# A minibinder against ribosomal protein bL21

The starting design is a 94-residue minibinder that lays one strand and one helix against its target, large ribosomal subunit protein bL21 from Clostridia. All structures and binding outcomes here are computed, not measured.

Target: MYAIIMTGGKQYRVSEGDVLRVEKLPVAAGEKVVLDKVLAVGEGADLQVGTPYVNGARVTATVEAQGKGKKIIVFKYKPKKNYRRKQGHRQPYTRLRIEKIEVQ

Starting design: GKYRVKKVKANGKRFRLYFRKDGPYKITILIKDDDDPKGEILQRVTFNGENKDSLYDEFEIIIPFVFREILNDDDVDIDLEALKKFLKKVLNSQ

Predicted structure:
């Protein structure tokens, strides 16, 4: 069984035991979170899509870490010499371990 | 139900999608390999939207995930716009 979830405006395919990075959630490392915005639930060859969410579906995850991604360098098109100077950005993320997918 | 068939390539492989309208905003899609005339169903996808726009939005989100699984490949090259156009045709049919 897997689910397609929505969190932080992004969609993720998840199965129990998966570890993934999502948009930052305000939940401390070691704490559990319930993700109830489940767009679809799949089993074998069958996929049921919600409207927009599958009622009674939820995903329980443990927050493993809060972090920031790799520094991303944004090039702007301007005269070359000093302009390879970058605007650094590191995207905040939450690392989740998927514990359980439930459909009531 | 009445199936309408749309053929599509995804990552160079040929598939056929059988669309069945089950209601004003309810669509079942069966996906098969176009090169396999015996035709195991690779995926059955059921959409039950509240309106056409919601159904189109869910279609755009879900179909790429379906083909990632079928192809076992995170990089899916599929003409999603052609499929969405066909979906509109099916939903507007009697």
């Amino acid at each position: 069984m897997y689910a397609i979830i929505m969190t932080g405006g992004k969609q993720y395919r998840v199965s129990e035991g998966d570890v993934l990075r999502v948009e930052k959630l305000p939940v401390a490392a070691g704490e559990k979170v319930v993700l109830d915005k489940v767009l679809a639930v799949g089993e074998g060859a069958d996929l049921q899509v919600g409207t927009p969410y599958v009622n009674g579906a939820r995903v329980t995850a443990t927050v493993e870490a809060q972090g920031k991604g790799k520094k991303i360098i944004v090039f702007k098109y301007k005269p070359k010499k000093n302009y390879r100077r970058k605007q650094g950005h590191r995207q905040p993320y939450t690392r989740l371990r998927i514990e359980k997918i439930e459909v009531q | 139900g009445k199936y309408r068939v749309k053929k599509v390539k995804a990552n160079g492989k040929r598939f056929r999608l059988y669309f069945r309208k089950d209601g004003p905003y309810k669509i079942t899609i069966l996906i098969k390999d176009d090169d396999d005339p015996k035709g195991e169903i690779l995926q059955r996808v059921t959409f039950n939207g509240e309106n056409k726009d919601s159904l189109y939005d869910e279609f755009e989100i879900i179909i790429p995930f379906v083909f990632r699984e079928i192809l076992n490949d995170d990089d899916v090259d599929i003409d999603l716009e052609a499929l969405k156009k066909f979906l509109k045709k099916v939903l507007n049919s009697q």

Residues belong to the binder unless marked as the target's. On strand 4, R44 and T46 pair backbone to backbone with target A45, L47 and V49. On helix 1, I62 and F65 cover a patch around target I4, flanked by E58, I61 and E69. Each variant is made from the parent sequence, the best design so far, and its mutations carry forward only if it improves on that parent.

## The helix face and the paired strand

The first variant is I61N+I62Y. In the parent, I61 rests on target Q11, and I62 on target I4 and V49. Predicted binding is weaker than the parent's. No reliable pose emerges, but polar groups may suit this face poorly.

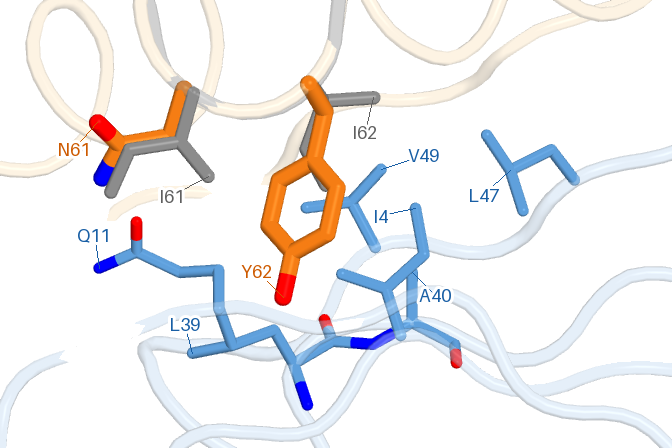
I61N+I62Y laid onto the parent's pose, with old side chains gray, new ones orange and target residues, including I4, Q11 and V49, blue. Dashes in these pictures mark polar contacts in a single prediction; the description keeps to bonds found in a majority of the models.

Q43H+I61S replaces the glutamine that hydrogen-bonds to the backbone of target A45 and the isoleucine against target Q11. The computed result is far weaker binding. The pose is uncertain; lost packing at 61 is a possible cause shared with the previous variant.

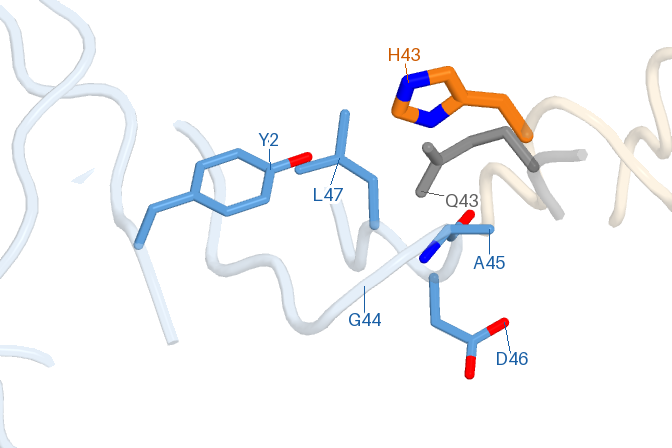
Q43H near target G44, A45 and D46.

R44K+I61T alters the salt-bridge partner of target D46 and, again, the neighbour of target Q11. With these mutations, the interaction is predicted to be disfavoured. Without a dependable structure, neither can be singled out.

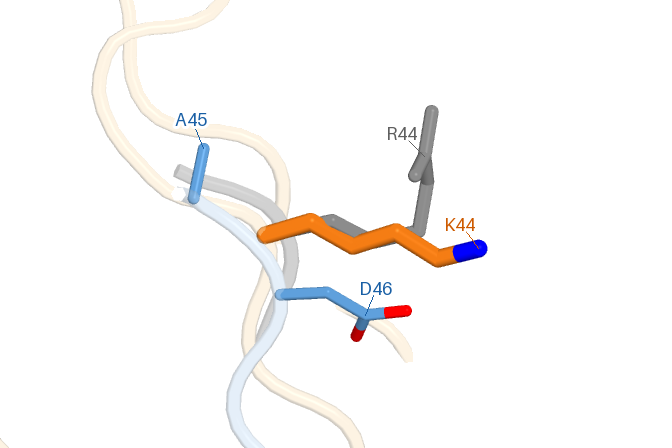
R44K beside target A45 and D46.

V45I+T46L changes strand residues that lie against target L47 and Q48, respectively. This binder is predicted to be on par with the parent. L46 keeps the backbone pairing and its contact with target Q48, while I45 only grazes the target. Backbone hydrogen bonds need no particular side chain, which may explain the tolerance.

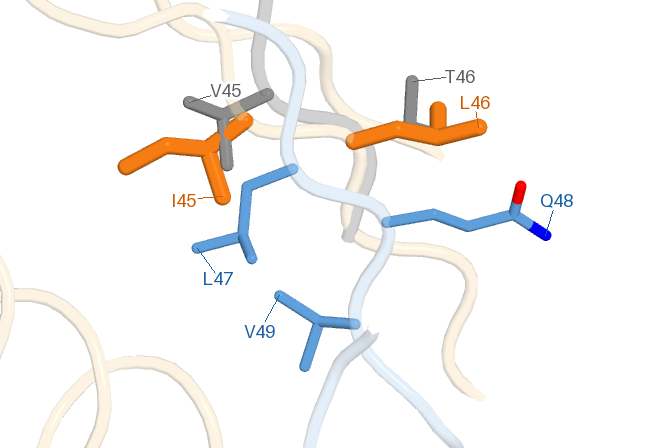
V45I+T46L against target L47, Q48 and V49.

R44I+F65W replaces the arginine paired with target D46 and the ring spanning target I4, Q11, Y12 and R13. It is expected to weaken the complex greatly. The binder cannot be placed reliably; the lost charge, the larger ring or both could be responsible.

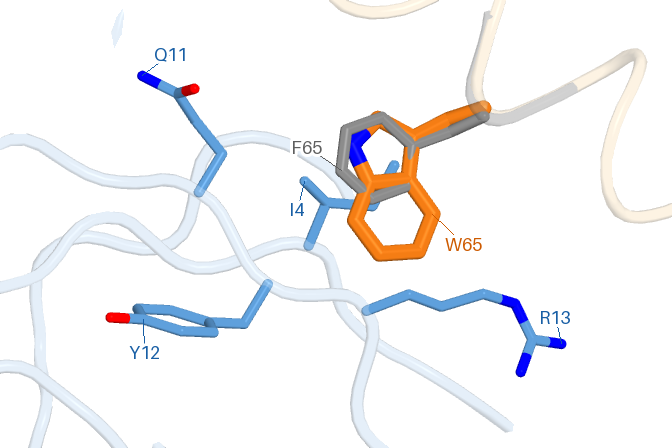
F65W laid onto the parent's pose, with target I4, Q11, Y12 and R13.

## The helix beside target P52

Next comes K9I+E58M, where K9 has no steady target contact and E58 leans on target P52. Predicted binding is stronger, and this becomes the parent sequence. M58 reaches target L39 and V49 as well as P52, while I9 still makes no lasting contact. A flexible, nonpolar chain probably suits this hydrophobic patch better than a carboxylate, although the two mutations are not tested apart.

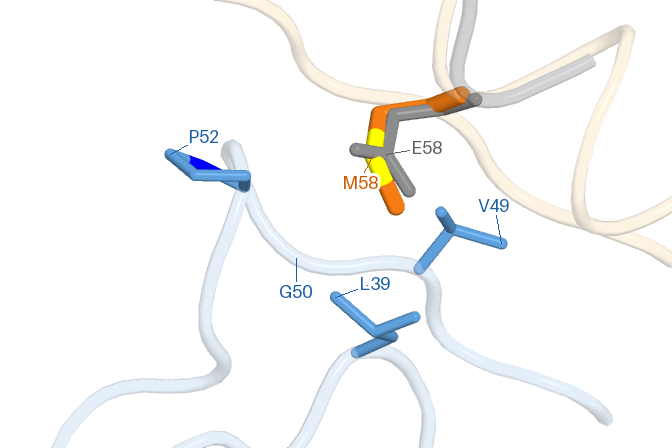
E58M among target L39, V49, G50 and P52.

M58Y+I62V changes that methionine and the isoleucine on target I4 and V49. Computed binding is much weaker. No clear pose results, but a rigid ring may fit poorly at 58, and valine may leave a gap at 62.

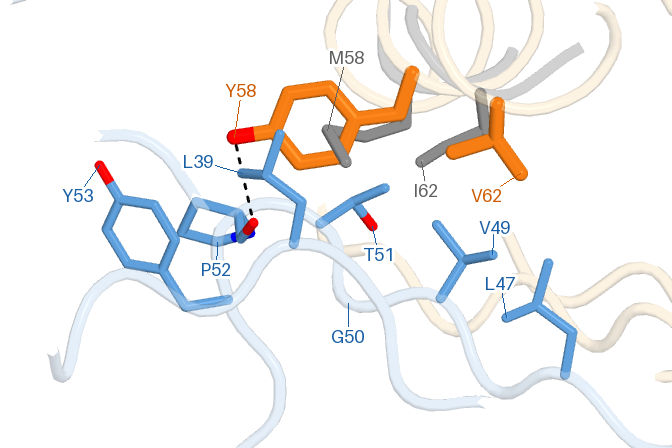
M58Y+I62V near target L39, L47, V49 and P52.

## Around target D46 and R13

R44K+I61T returns on the new parent, where R44 still pairs with target D46 and I61 meets target Q11. The modelled interaction is again disfavoured. K44 keeps the backbone pairing without the salt bridge, and T61 still touches target Q11. T46 gains contact with target Q48, but V45 loses target L47 and I62 loses target I4, suggesting looser hydrophobic packing.

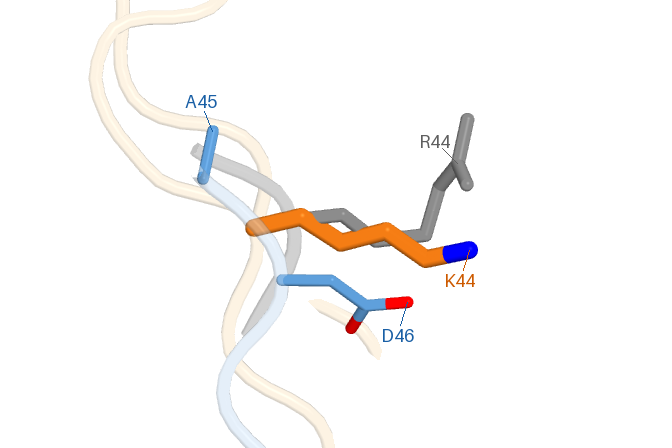
R44K with target A45 and D46.

Q43M+R44K replaces the side chains that bond to the backbone of target A45 and the carboxylate of target D46. The variant is predicted to bind about as well as the parent. Both bonds go, as does the packing of E69 on target R13. Perhaps in compensation, M43 lies on target A45 and L47, and the N48 backbone hydrogen-bonds to target T51.

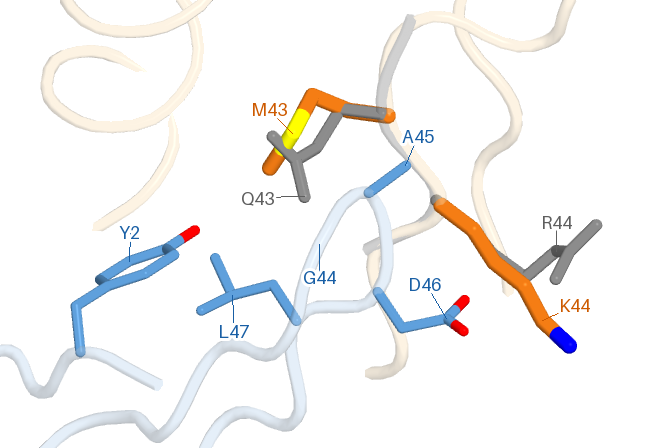
Q43M+R44K along target A45, D46 and L47.

R44K+E69K changes the salt-bridge partners of target D46 and R13. It is expected to strengthen the complex, and both mutations carry forward. Both bridges disappear, but K44 preserves the backbone pairing and K69 lies against target Y2 and R13. Since earlier R44K variants bring no gain, the new tyrosine contact is a plausible, unproven cause.

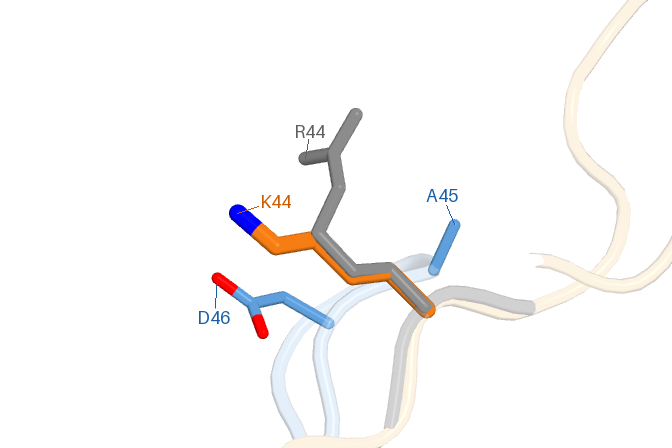
R44K opposite target A45 and D46.

K44E+N48I reverses the charge of a residue paired with target A45 and L47, and replaces an asparagine that brushes target V49 and T51. Predicted binding falls far below the parent's. The pose is unresolved, though repulsion between E44 and target D46 is a reasonable guess.

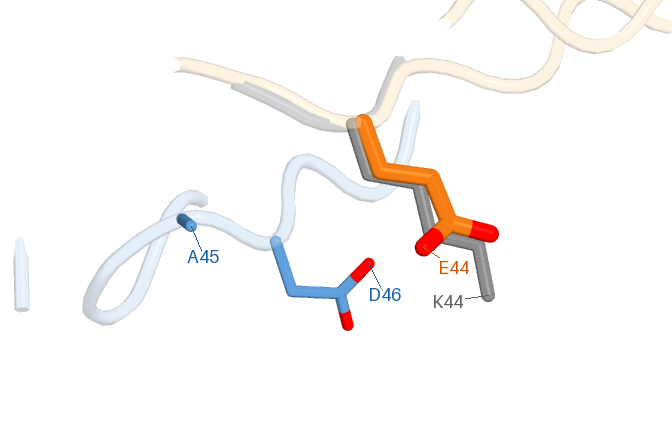
K44E next to target A45 and D46.

## Side-chain packing along strand and helix

V45L+F47L puts leucine in place of the residues resting on target L47 and V49. This is predicted to be a far poorer binder. No trustworthy structure is available, but both positions remain hydrophobic, so shape or strand preference probably matters too.

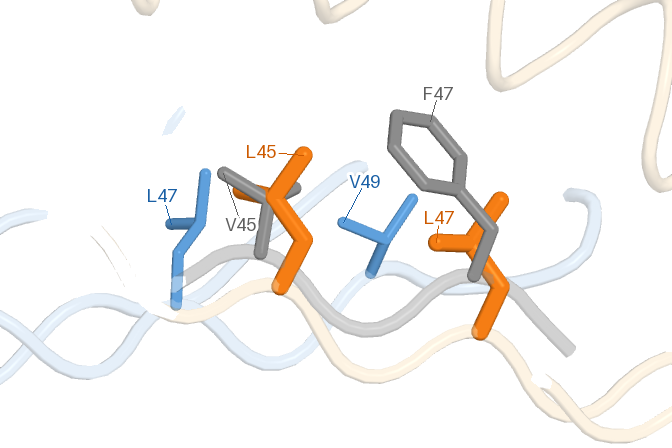
V45L+F47L facing target L47 and V49.

F65S+R68M removes the ring covering target I4, Q11, Y12 and R13, plus an arginine that scarcely reaches target R13. The complex is expected to weaken sharply. S65 hydrogen-bonds to target R13, and M68 stays marginal. The new bonds apparently cannot replace broad aromatic packing.

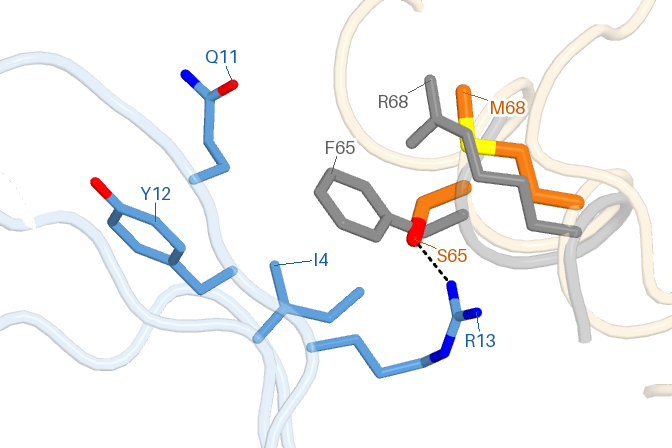
F65S+R68M with target I4, Q11, Y12 and R13.

K44M+N48V revisits the lysine paired with target A45 and L47 and the asparagine skimming target V49 and T51. Its predicted binding is weaker than the parent's. M44 holds the pairing and touches target D46, while V48 remains peripheral. Losing a positive charge beside that aspartate may be the cost.

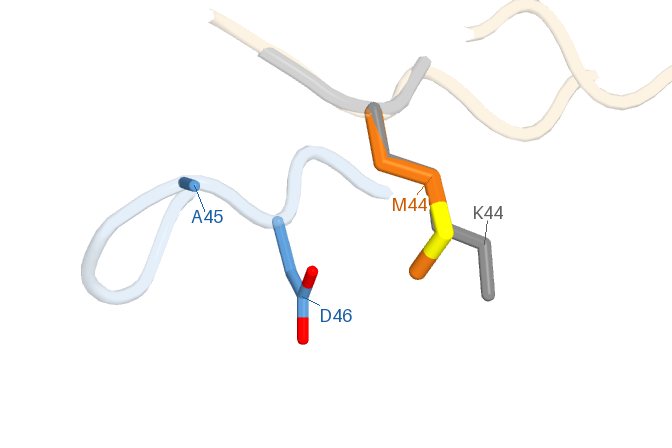
K44M beside target A45 and D46.

E50H+M58G changes a loop residue grazing target T51 and the methionine on target L39, V49 and P52. A much weaker complex is expected. H50 hydrogen-bonds to target T51, but G58 hardly reaches target V49. Glycine probably leaves the patch uncovered and may also destabilize the helix.

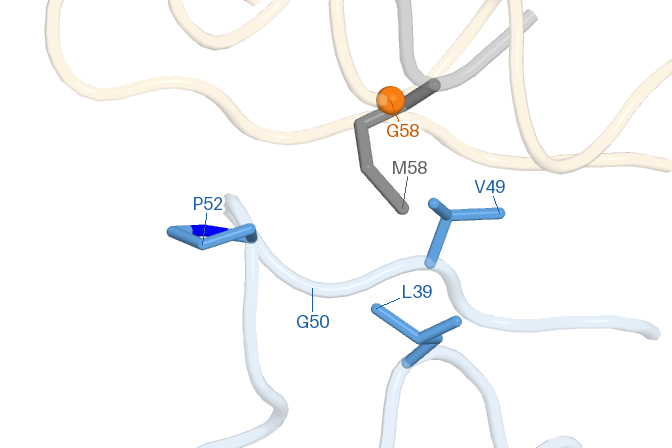
M58G near target L39, V49, G50 and P52.

## The rim near target A45 and T51

In Q43M+R68E, the outgoing Q43 bonds to the backbone of target A45, and R68 only brushes target R13. Predicted binding is on par with the parent's. M43 trades the hydrogen bond for packing on target A45 and L47, seemingly an even exchange, and E68 forms no salt bridge.

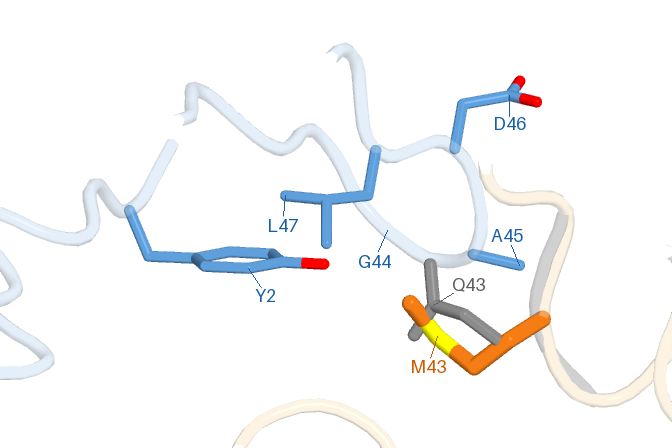
Q43M near target A45, D46 and L47.

Q43V+R68V puts valine at those same positions, beside target A45 and R13. Computed binding is weaker. Both valines make only glancing contact, and V43 probably supplies neither glutamine's hydrogen bond nor methionine's reach.

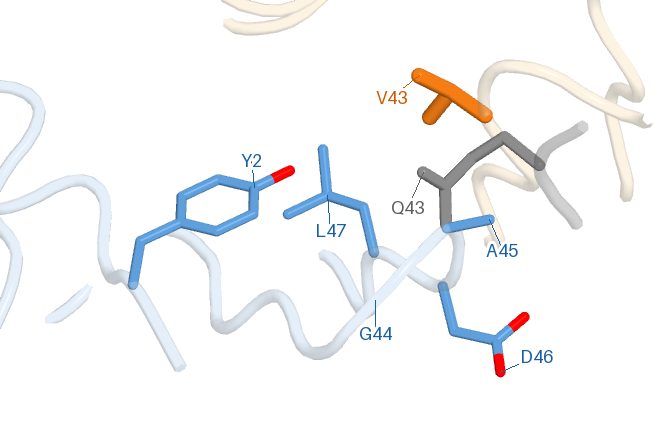
Q43V near target A45, D46 and L47.

K44R+L55I restores arginine where K44 makes only backbone bonds, and changes a helix leucine with no steady target contact. The interaction is predicted to be favoured, making this the parent sequence. R44 regains the salt bridge with target D46, I55 grazes target T51, and S54 now settles against that threonine. Either mutation, or both, may contribute.

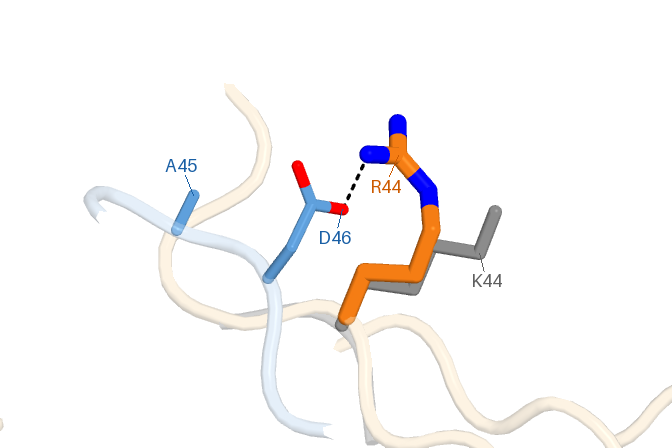
K44R with target A45 and D46.

E50D+F65Y shortens the loop residue brushing target T51 and adds a hydroxyl to the ring on target I4, Q11, Y12 and R13. The result is predicted to be a poorer binder. Y65 hydrogen-bonds to the backbone of target Q11 but leaves target Y12, and D50 has no steady contact. I61 also loses target Q11, and N48 its backbone bond to target T51. Accommodating the hydroxyl may shift the binder at the expense of other contacts.

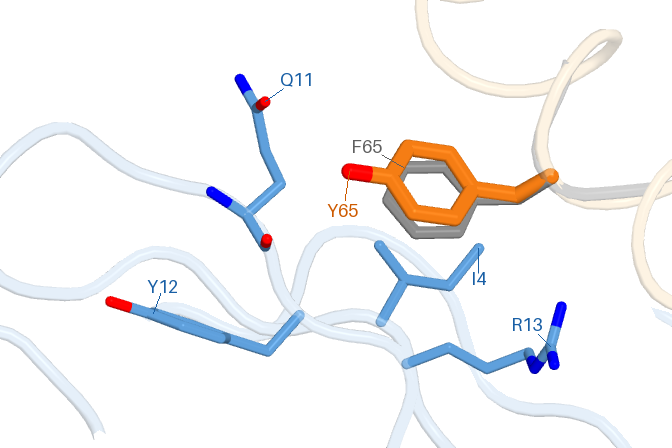
F65Y against target I4, Q11, Y12 and R13.

## The whole interface

The best design carries K9I+L55I+E58M+E69K, with the original arginine back at 44. It is predicted to bind far better than the starting design, and its interface is modelled with confidence.

Final design: GKYRVKKVIANGKRFRLYFRKDGPYKITILIKDDDDPKGEILQRVTFNGENKDSIYDMFEIIIPFVFRKILNDDDVDIDLEALKKFLKKVLNSQ

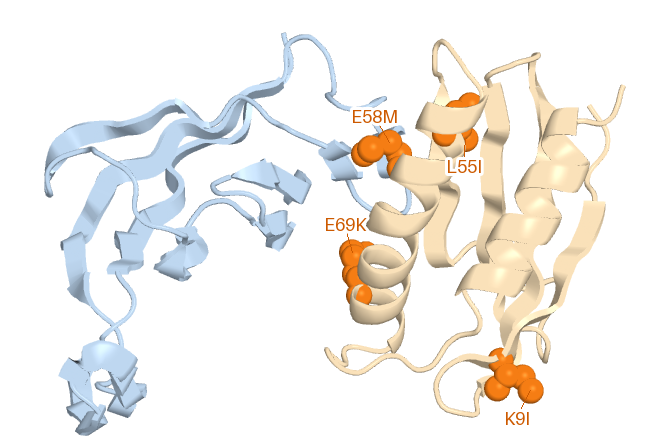
The final complex, with the target pale blue, the binder pale orange and side chains that differ from the start as orange spheres.

The predictions favour a strand that pairs through positions 44 and 46 with the backbone of target A45, L47 and V49. Position 44 does best with a positive side chain beside target D46, whereas 46 accepts threonine or leucine. Position 43 suits glutamine or methionine, and the better designs keep a β-branched residue at 45 and phenylalanine at 47.

On the helix, they favour methionine at 58 over target L39, V49 and P52, isoleucines at 61 and 62, phenylalanine at 65 across target I4 and Q11 to R13, and lysine at 69 near target Y2.

They argue against acidic or neutral residues at 44, small polar ones at 61, and markedly changing size or polarity at 58, 62 or 65, though each warning rests on paired mutations. On this target, a new hydrogen bond is not predicted to make up for lost hydrophobic packing.